Variants of a nanobody designed against a Sulfolobaceae PqqD family protein

Target, a PqqD family protein from Sulfolobaceae: MQKIDNCCNSKKRISALDFLMNQKYTGRNIEGYNTDLIKTPKGIVKLYWKKEGGKIDIRYSSPTCFTTRIALEAICEWICNGEVKNYREAIEKLYEIKGYKVTEDVKNLVYEVFMRIRE

Starting nanobody (numbered sequentially along the chain): EVQLLESGGGEVQPGGSLRLSCAASGSIVSKHQLSWYRQAPGKQREWVSTIIPNGRTDYAESVKGRFTISRDNAKNTLYLQMSSLRAEDTAVYYCARLAPGAIIDPVSVEYWGQGTLVTVKP

A model of the two together, with the target as the first chain:
């Protein structure tokens, strides 16, 4: 059985902390992008996204809550990289994040993100 | 050996302020996720706040805007500044260091301090 020889730890984000330490998918209003709002118990999440050639480019603005920011950072990365196709796949990958507890609020947020970007 | 020692607890009037300290040894506060938890009599221990190595912080909704977590890297000390204290803030407050990669999950606490009692008088 092969465990990853993890020469790429500095590139790949695997833990809850990794998604907080160097956020790459935060954003602001971007000209030419769709803007959507999601109301959550922790505040308002803003999405900035565009679909081109079957690829989705997505960024987010989020309240300071760690659990919300981790979920958004992770799913934005996975959406942009084509690693997940729907909210169920995204939730499955969230369960794989080391040191992260997937709550009902997080699952609802993920569902709402995918409902906004489906076109 | 990692040791976490809390101090600064005591009695205070409602609306008052206290600053809790957590002196760390065998561990560098700037390199770890550090948290405050509290346990009121007869209740489960609950998360209060976390600071992570890059300095970002998060708070439980019940304390947001009233409590501030911080650290002093030179003194290797974690702090909790508590303001606008209420009777429901009465609890034993615990300093905690989380396992690598974890951020809030209580099963991920590797080291607990002994606690310091905060009593907000009626």
């Amino acid at each position: 059985m092969q465990k990853i020889d993890n020469c790429c730890n500095s590139k790949k984000r695997i833990s809850a902390l990794d998604f907080l330490m160097n956020q790459k998918y935060t954003g602001r209003n971007i000209e030419g992008y769709n803007t959507d709002l999601i109301k959550t118990p922790k505040g308002i999440v803003k999405l900035y996204w565009k679909k081109e050639g079957g690829k989705i480019d997505i960024r987010y603005s989020s309240p300071t809550c760690f659990t919300t920011r981790i979920a958004l950072e992770a799913i934005c990365e996975w959406i942009c990289n084509g690693e997940v196709k729907n909210y169920r796949e995204a939730i499955e990958k969230l369960y794989e994040i080391k040191g992260y507890k997937v709550t009902e609020d997080v699952k609802n947020l993920v569902y709402e993100v995918f409902m906004r970007i489906r076109e | 050996e990692v040791q976490l020692l809390e101090s600064g607890g005591g009695e205070v009037q409602p609306g008052g302020s206290l600053r809790l300290s957590c002196a760390a040894s065998g561990s560098i506060v700037s390199k770890h996720q550090l948290s405050w938890y509290r346990q009121a009599p007869g209740k489960q221990r609950e998360w209060v706040s976390t600071i992570i190595p890059n300095g970002r912080t998060d708070y439980a909704e019940s304390v947001k805007g009233r409590f501030t977590i911080s650290r002093d890297n030179a003194k290797n000390t974690l702090y909790l500044q508590m303001s606008s204290l209420r009777a429901e803030d009465t609890a034993v407050y615990y300093c905690a260091r989380l396992a690598p990669g974890a951020i809030i999950d209580p099963v991920s606490v590797e080291y607990w301090g002994q606690g310091t009692l905060v009593t907000v008088k009626p």

All structures and changes in binding described here were predicted by computation, not observed in experiments.

Round 1. With glutamine in place of Arg56, in CDR2, the binder was predicted to grip the target more tightly. The arginine had hydrogen-bonded to the target's Leu20 backbone and Gln23 and rested against its Phe66, but lay close to the like charge of target Arg69. Glutamine gave up Gln23, kept the other contacts and hydrogen-bonded to Arg69. Exchanging repulsion for a polar partnership probably explained the gain, and this variant became the parent.

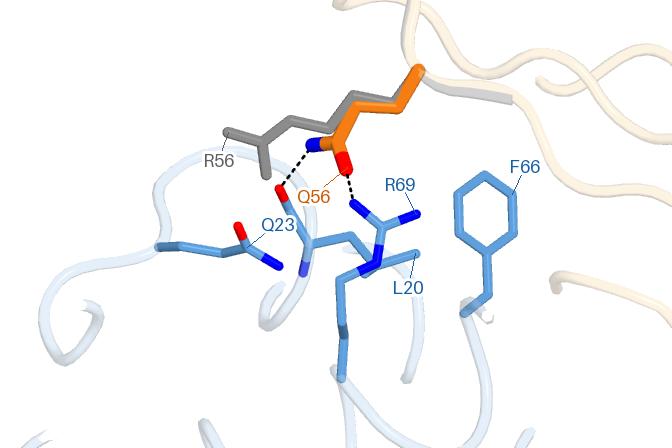
Glutamine (orange) in place of binder Arg56 (gray), with target Leu20, Gln23, Phe66 and Arg69 in blue. These views use one predicted model apiece and draw its polar contacts as dashes; only those that persist from model to model count as bonds in the text.

Round 2. Leucine in place of Pro53 together with proline in place of Asn54 appeared to impair predicted binding severely. Both original CDR2 residues had lain against target Met21, and the asparagine had hydrogen-bonded to the target backbone at Leu20 and Met21. The variant could not be placed reliably on the target. Moving the rigid proline may have distorted the loop, but the effects of the edits could not be separated. Neither was kept.

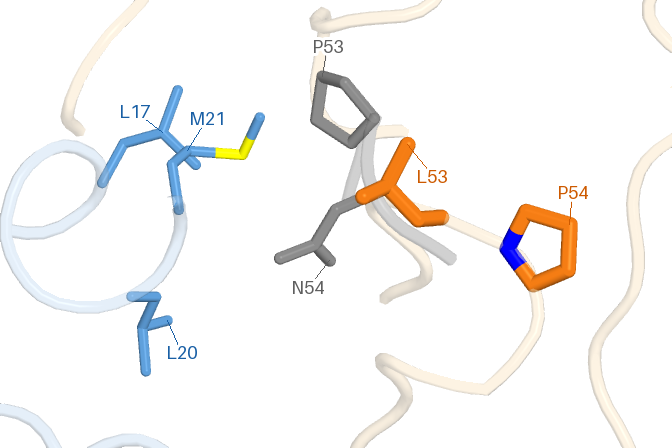
Leucine in place of binder Pro53 and proline in place of Asn54, overlaid on the parent's pose beside target Leu17, Leu20 and Met21.

Round 3. After methionine was put in place of Ile52, computed binding was greatly reduced. This CDR2 isoleucine had nestled among the target's hydrophobic Leu17, Leu20 and Phe66, whereas the variant had no dependable binding mode. Methionine is also nonpolar, so the compact, branched shape of isoleucine may have mattered. The parent stood.

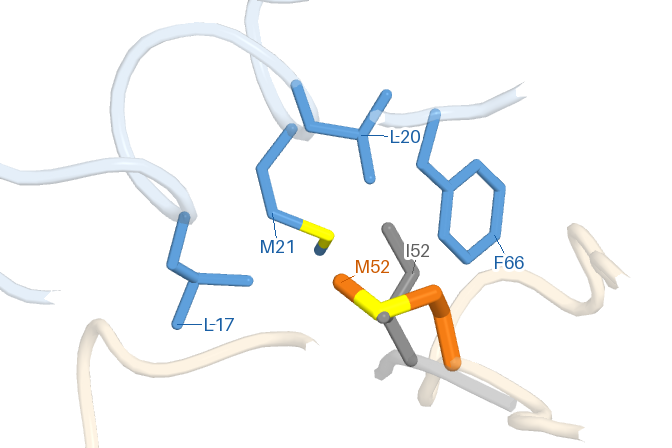
Methionine in place of binder Ile52, with target Leu17, Leu20, Met21 and Phe66.

Round 4. With phenylalanine in place of Ile103, in CDR3, the binder's hold was expected to loosen. Isoleucine had touched target Ala16, Leu17, Leu20, Phe66 and Ile70, of which the ring reached only Phe66 and Ile70. The backbone hydrogen bonds from binder Gly101 to target Ala16 and Leu17 also disappeared, suggesting that the bulkier residue displaced the loop. The edit was dropped.

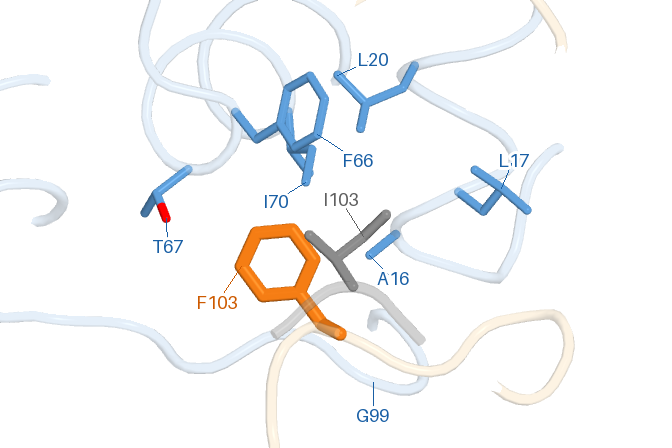
Phenylalanine in place of binder Ile103, with target residues including Ala16, Leu17, Leu20, Phe66 and Ile70.

Round 5. Modelled binding with histidine in place of Gly101 was essentially preserved. This CDR3 position lost its backbone hydrogen bonds to target Ala16 and Leu17, and the new side chain leaned on target Ser15 and Lys98. Elsewhere, binder Gln56 gained a hydrogen bond to target Gln23, as did the backbone of binder Thr57 to target Arg69. Gains and losses may have cancelled, and the parent kept its glycine.

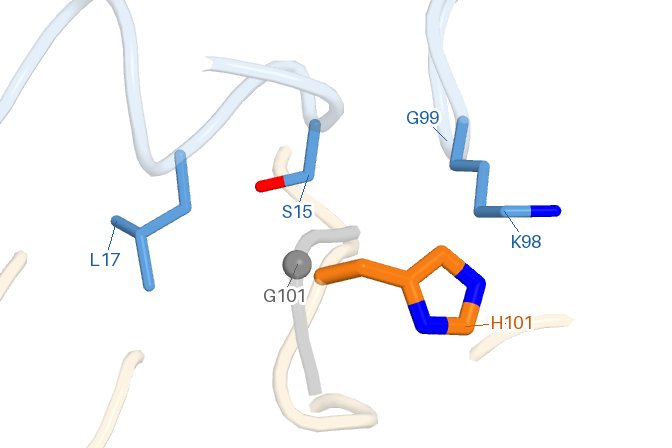
Histidine in place of binder Gly101, with target Ser15, Leu17, Lys98 and Gly99.

Round 6. Binding was evaluated for isoleucine in place of Gln56, which was predicted to hurt it. Isoleucine still met target Phe66, but its nonpolar side chain could not reproduce the hydrogen bonds to the target's Leu20 backbone and Arg69. Binder Ile52 gained contact with target Met21, while binder Gly101 lost its bond to target Ala16. Together with round 1, this suggested a preference for a polar, uncharged residue. Glutamine stayed.

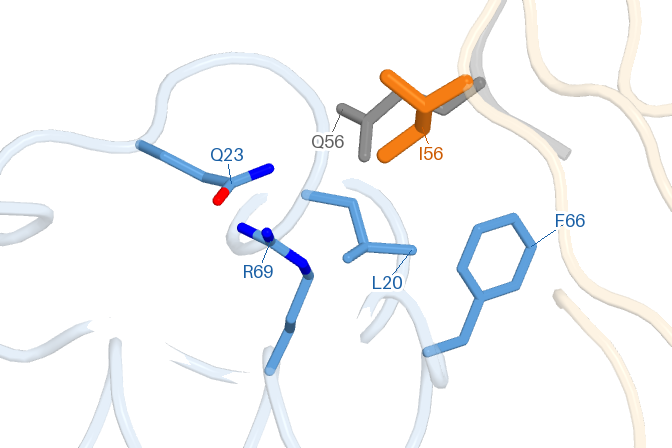
Isoleucine in place of binder Gln56, with target Leu20, Gln23, Phe66 and Arg69.

Round 7. The form with asparagine in place of Thr50 was predicted to grip the target far less tightly. The CDR2 threonine had sat against target Phe66, and no trustworthy complex emerged without it. Asparagine is more polar and lacks threonine's methyl group, which may have made it a poor neighbor for the aromatic ring. The parent was retained.

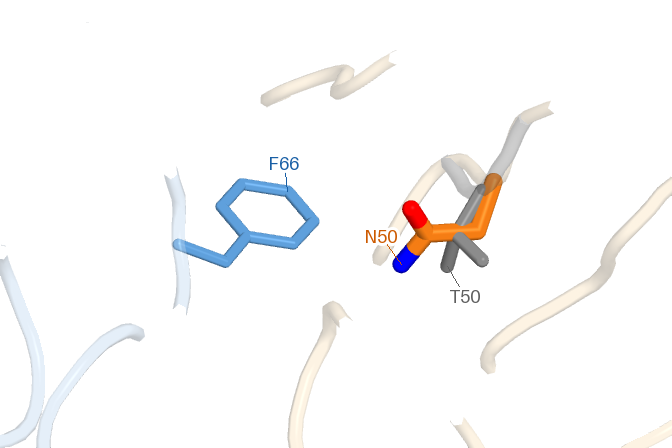
Asparagine in place of binder Thr50, overlaid on the parent's pose beside target Phe66.

Round 8. Phenylalanine in place of Asn54 appeared to impair modelled binding greatly. Asparagine had contacted target Met21 and hydrogen-bonded to the backbone there and at Leu20, while the variant's position on the target was uncertain. A large ring may not have fitted so near the target's main chain, although no reliable structure was available to show this. The edit was discarded.

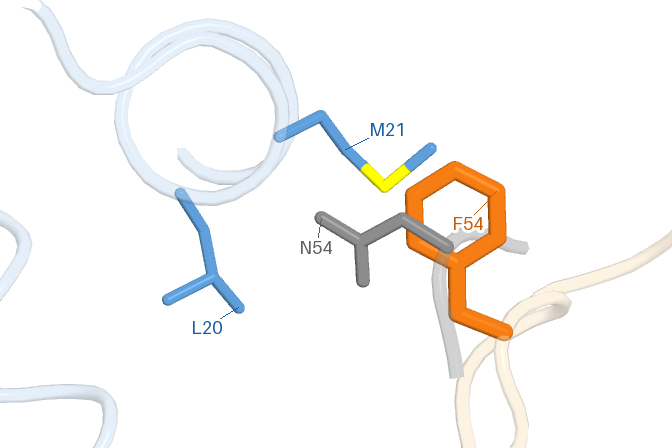
Phenylalanine in place of binder Asn54, with target Leu20 and Met21.

Round 9. After alanine was put in place of Thr57, predicted binding was about unchanged. This CDR2 threonine had only grazed target Phe66 and Arg69, and alanine brushed Phe66 alone, consistent with a peripheral side chain. The binder's framework residue Glu61 gained contact with target Lys42, and binder Asn54 lost its hydrogen bond to the target's Leu20 backbone. The edit was not carried forward.

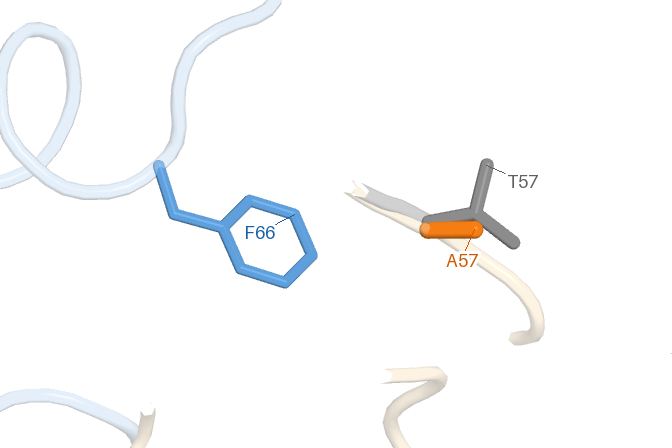
Alanine in place of binder Thr57, with target Phe66.

Round 10. With valine in place of Gln33 and glutamate in place of Val107, the binder's hold was expected to tighten. Position 33, in CDR1, lay against target Leu17 before and after, whereas position 107, in CDR3, made no lasting contact in either form. Binder Ile52 additionally reached target Met21. A nonpolar valine plausibly suited the leucine better, but neither edit was tested alone, so neither could be credited. Both entered the parent.

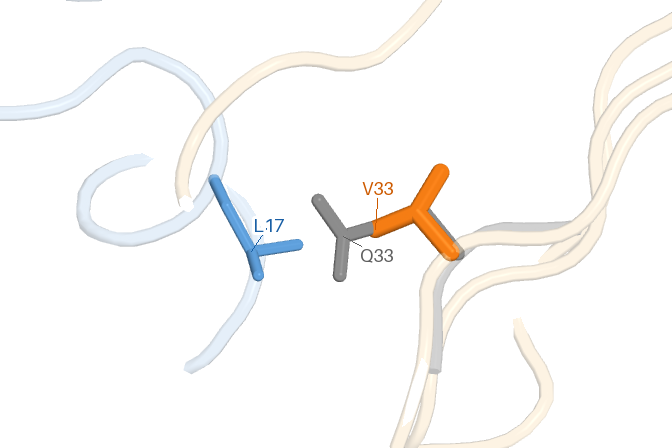
Valine in place of binder Gln33, with target Leu17.

Round 11. Computed binding with phenylalanine in place of Ser108 was improved. The CDR3 serine had not engaged the target consistently, but the ring settled against target Gly99 and Tyr100. Along the same target loop, binder Ala102 met Gly99 and binder Asp105 formed a salt bridge with Lys101, although binder Ile103 lost touch with target Leu20. The ring seemed to extend the interface by anchoring CDR3 to this loop. The variant became the parent.

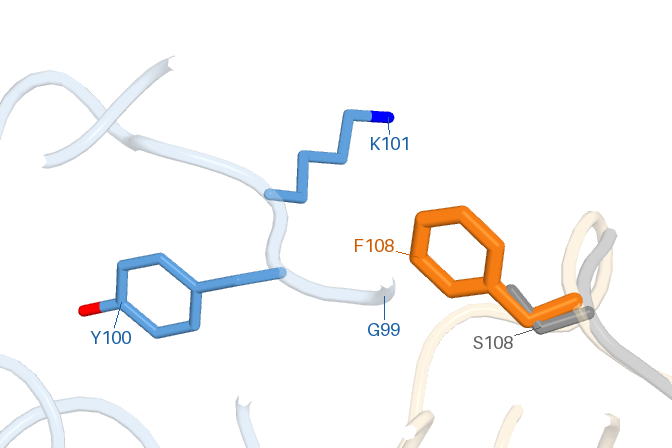
Phenylalanine in place of binder Ser108, with target Gly99, Tyr100 and Lys101.

Round 12. Binding was evaluated for isoleucine in place of Phe108, which hurt it badly in the prediction. Isoleucine did not maintain the ring's contacts with target Gly99 and Tyr100. Binder Ala102 also left target Gly99, binder Pro53 left target Leu17, and binder Gly101 lost its bond to target Ala16, though binder Ile103 regained target Leu20. Hydrophobicity alone seemed insufficient without the reach and flat face of the ring. Phenylalanine was kept.

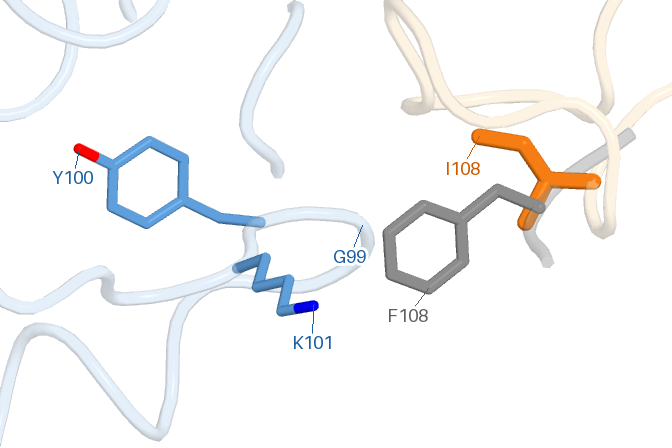
Isoleucine in place of binder Phe108, with target Gly99, Tyr100 and Lys101.

Round 13. The form with aspartate in place of Gly101 was predicted to grip the target less tightly. Aspartate preserved the backbone hydrogen bonds to target Ala16 and Leu17 and added contact with target Ser15 and Lys98, but binder Phe108 parted from target Tyr100. That loss, or the cost of partly burying a charge, may have outweighed the added contact, since histidine had been tolerated in an earlier parent. Glycine remained.

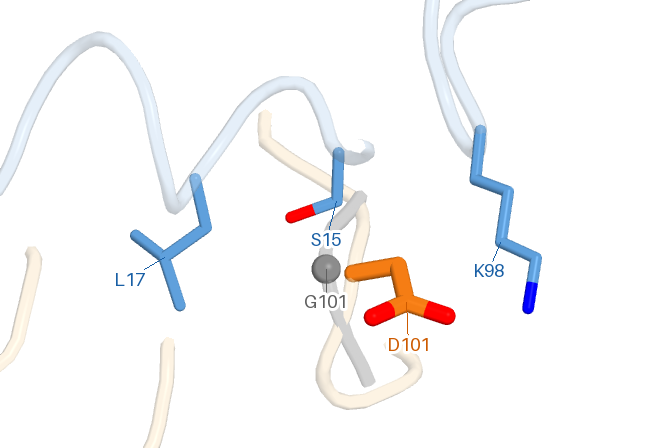
Aspartate in place of binder Gly101, with target Ser15, Leu17 and Lys98.

Round 14. Serine in place of Asn54 appeared to have no appreciable effect on predicted binding. In this parent the asparagine simply rested on target Met21, without its earlier hydrogen bonds, and serine did likewise. Set against round 8, this suggested that a small polar residue was sufficient. The parent was unchanged.

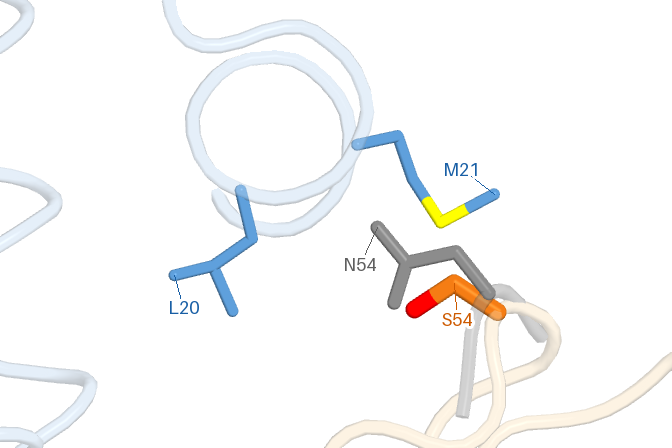
Serine in place of binder Asn54, with target Leu20 and Met21.

Round 15. After asparagine was put in place of Gly101 and tyrosine in place of Phe108, modelled binding was sharply reduced. Position 101 traded its backbone bonds to target Ala16 and Leu17 for packing and hydrogen bonding with target Ser15. Tyrosine reached target Gly99 but not Tyr100. The salt bridge from binder Asp105 was lost, as were the contacts of binder Pro53 with target Leu17 and binder Ala102 with target Gly99, while binder Ile103 regained target Leu20. CDR3 may have shifted through either edit or both, and neither was kept.

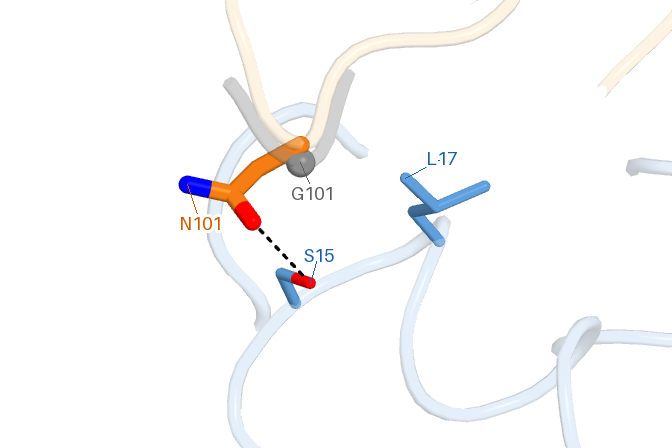
Asparagine in place of binder Gly101, with target Ser15 and Leu17.

Round 16. With tryptophan in place of Pro53, the binder's hold was expected to loosen. Both residues lay against target Leu17 and Met21, so the contacts did not explain the decline. Proline may have helped to fix the shape of CDR2, and it was retained.

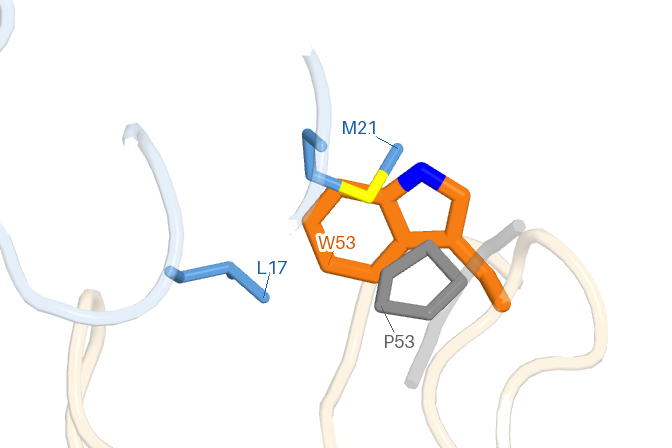
Tryptophan in place of binder Pro53, with target Leu17 and Met21.

The best design was the parent established in round 11. It carried valine in place of Gln33, glutamine in place of Arg56, glutamate in place of Val107 and phenylalanine in place of Ser108. Its interface was modelled with confidence, and its predicted binding was far better than that of the starting nanobody.

Best design: EVQLLESGGGEVQPGGSLRLSCAASGSIVSKHVLSWYRQAPGKQREWVSTIIPNGQTDYAESVKGRFTISRDNAKNTLYLQMSSLRAEDTAVYYCARLAPGAIIDPEFVEYWGQGTLVTVKP

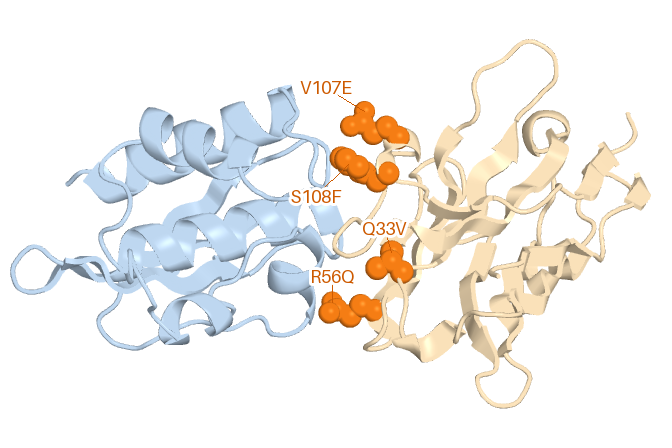
The whole final complex, with the target in pale blue, the binder in pale orange and the side chains that differ from the start as orange spheres.

Overall, the predictions favored a binder that covered the target's helical hydrophobic patch of Ala16, Leu17, Leu20, Met21, Phe66 and Ile70 with compact side chains. Binder Thr50, Ile52, Pro53 and Ile103 did this, and every replacement tried for them fared worse. Binder Val33 and Asp58 also met the patch, though neither was tested in isolation. Near the target's Leu20 backbone and Arg69, the preference was for a neutral hydrogen-bonding residue at binder position 56, with a small polar one at 54. Against the target loop from Gly99 to Lys101, it was for phenylalanine at binder position 108, accompanied by Ala102 and the salt bridge from Asp105. Binder Gly101 paired with the target backbone, and histidine only matched it.

The predictions argued against a positive or purely nonpolar side chain at binder position 56, aromatic bulk at 53, 54 or 103, asparagine at 50 and aspartate at 101. They also disfavored methionine at 52 and isoleucine at 108, suggesting that a nonpolar side chain also needed a shape that fitted its part of the target.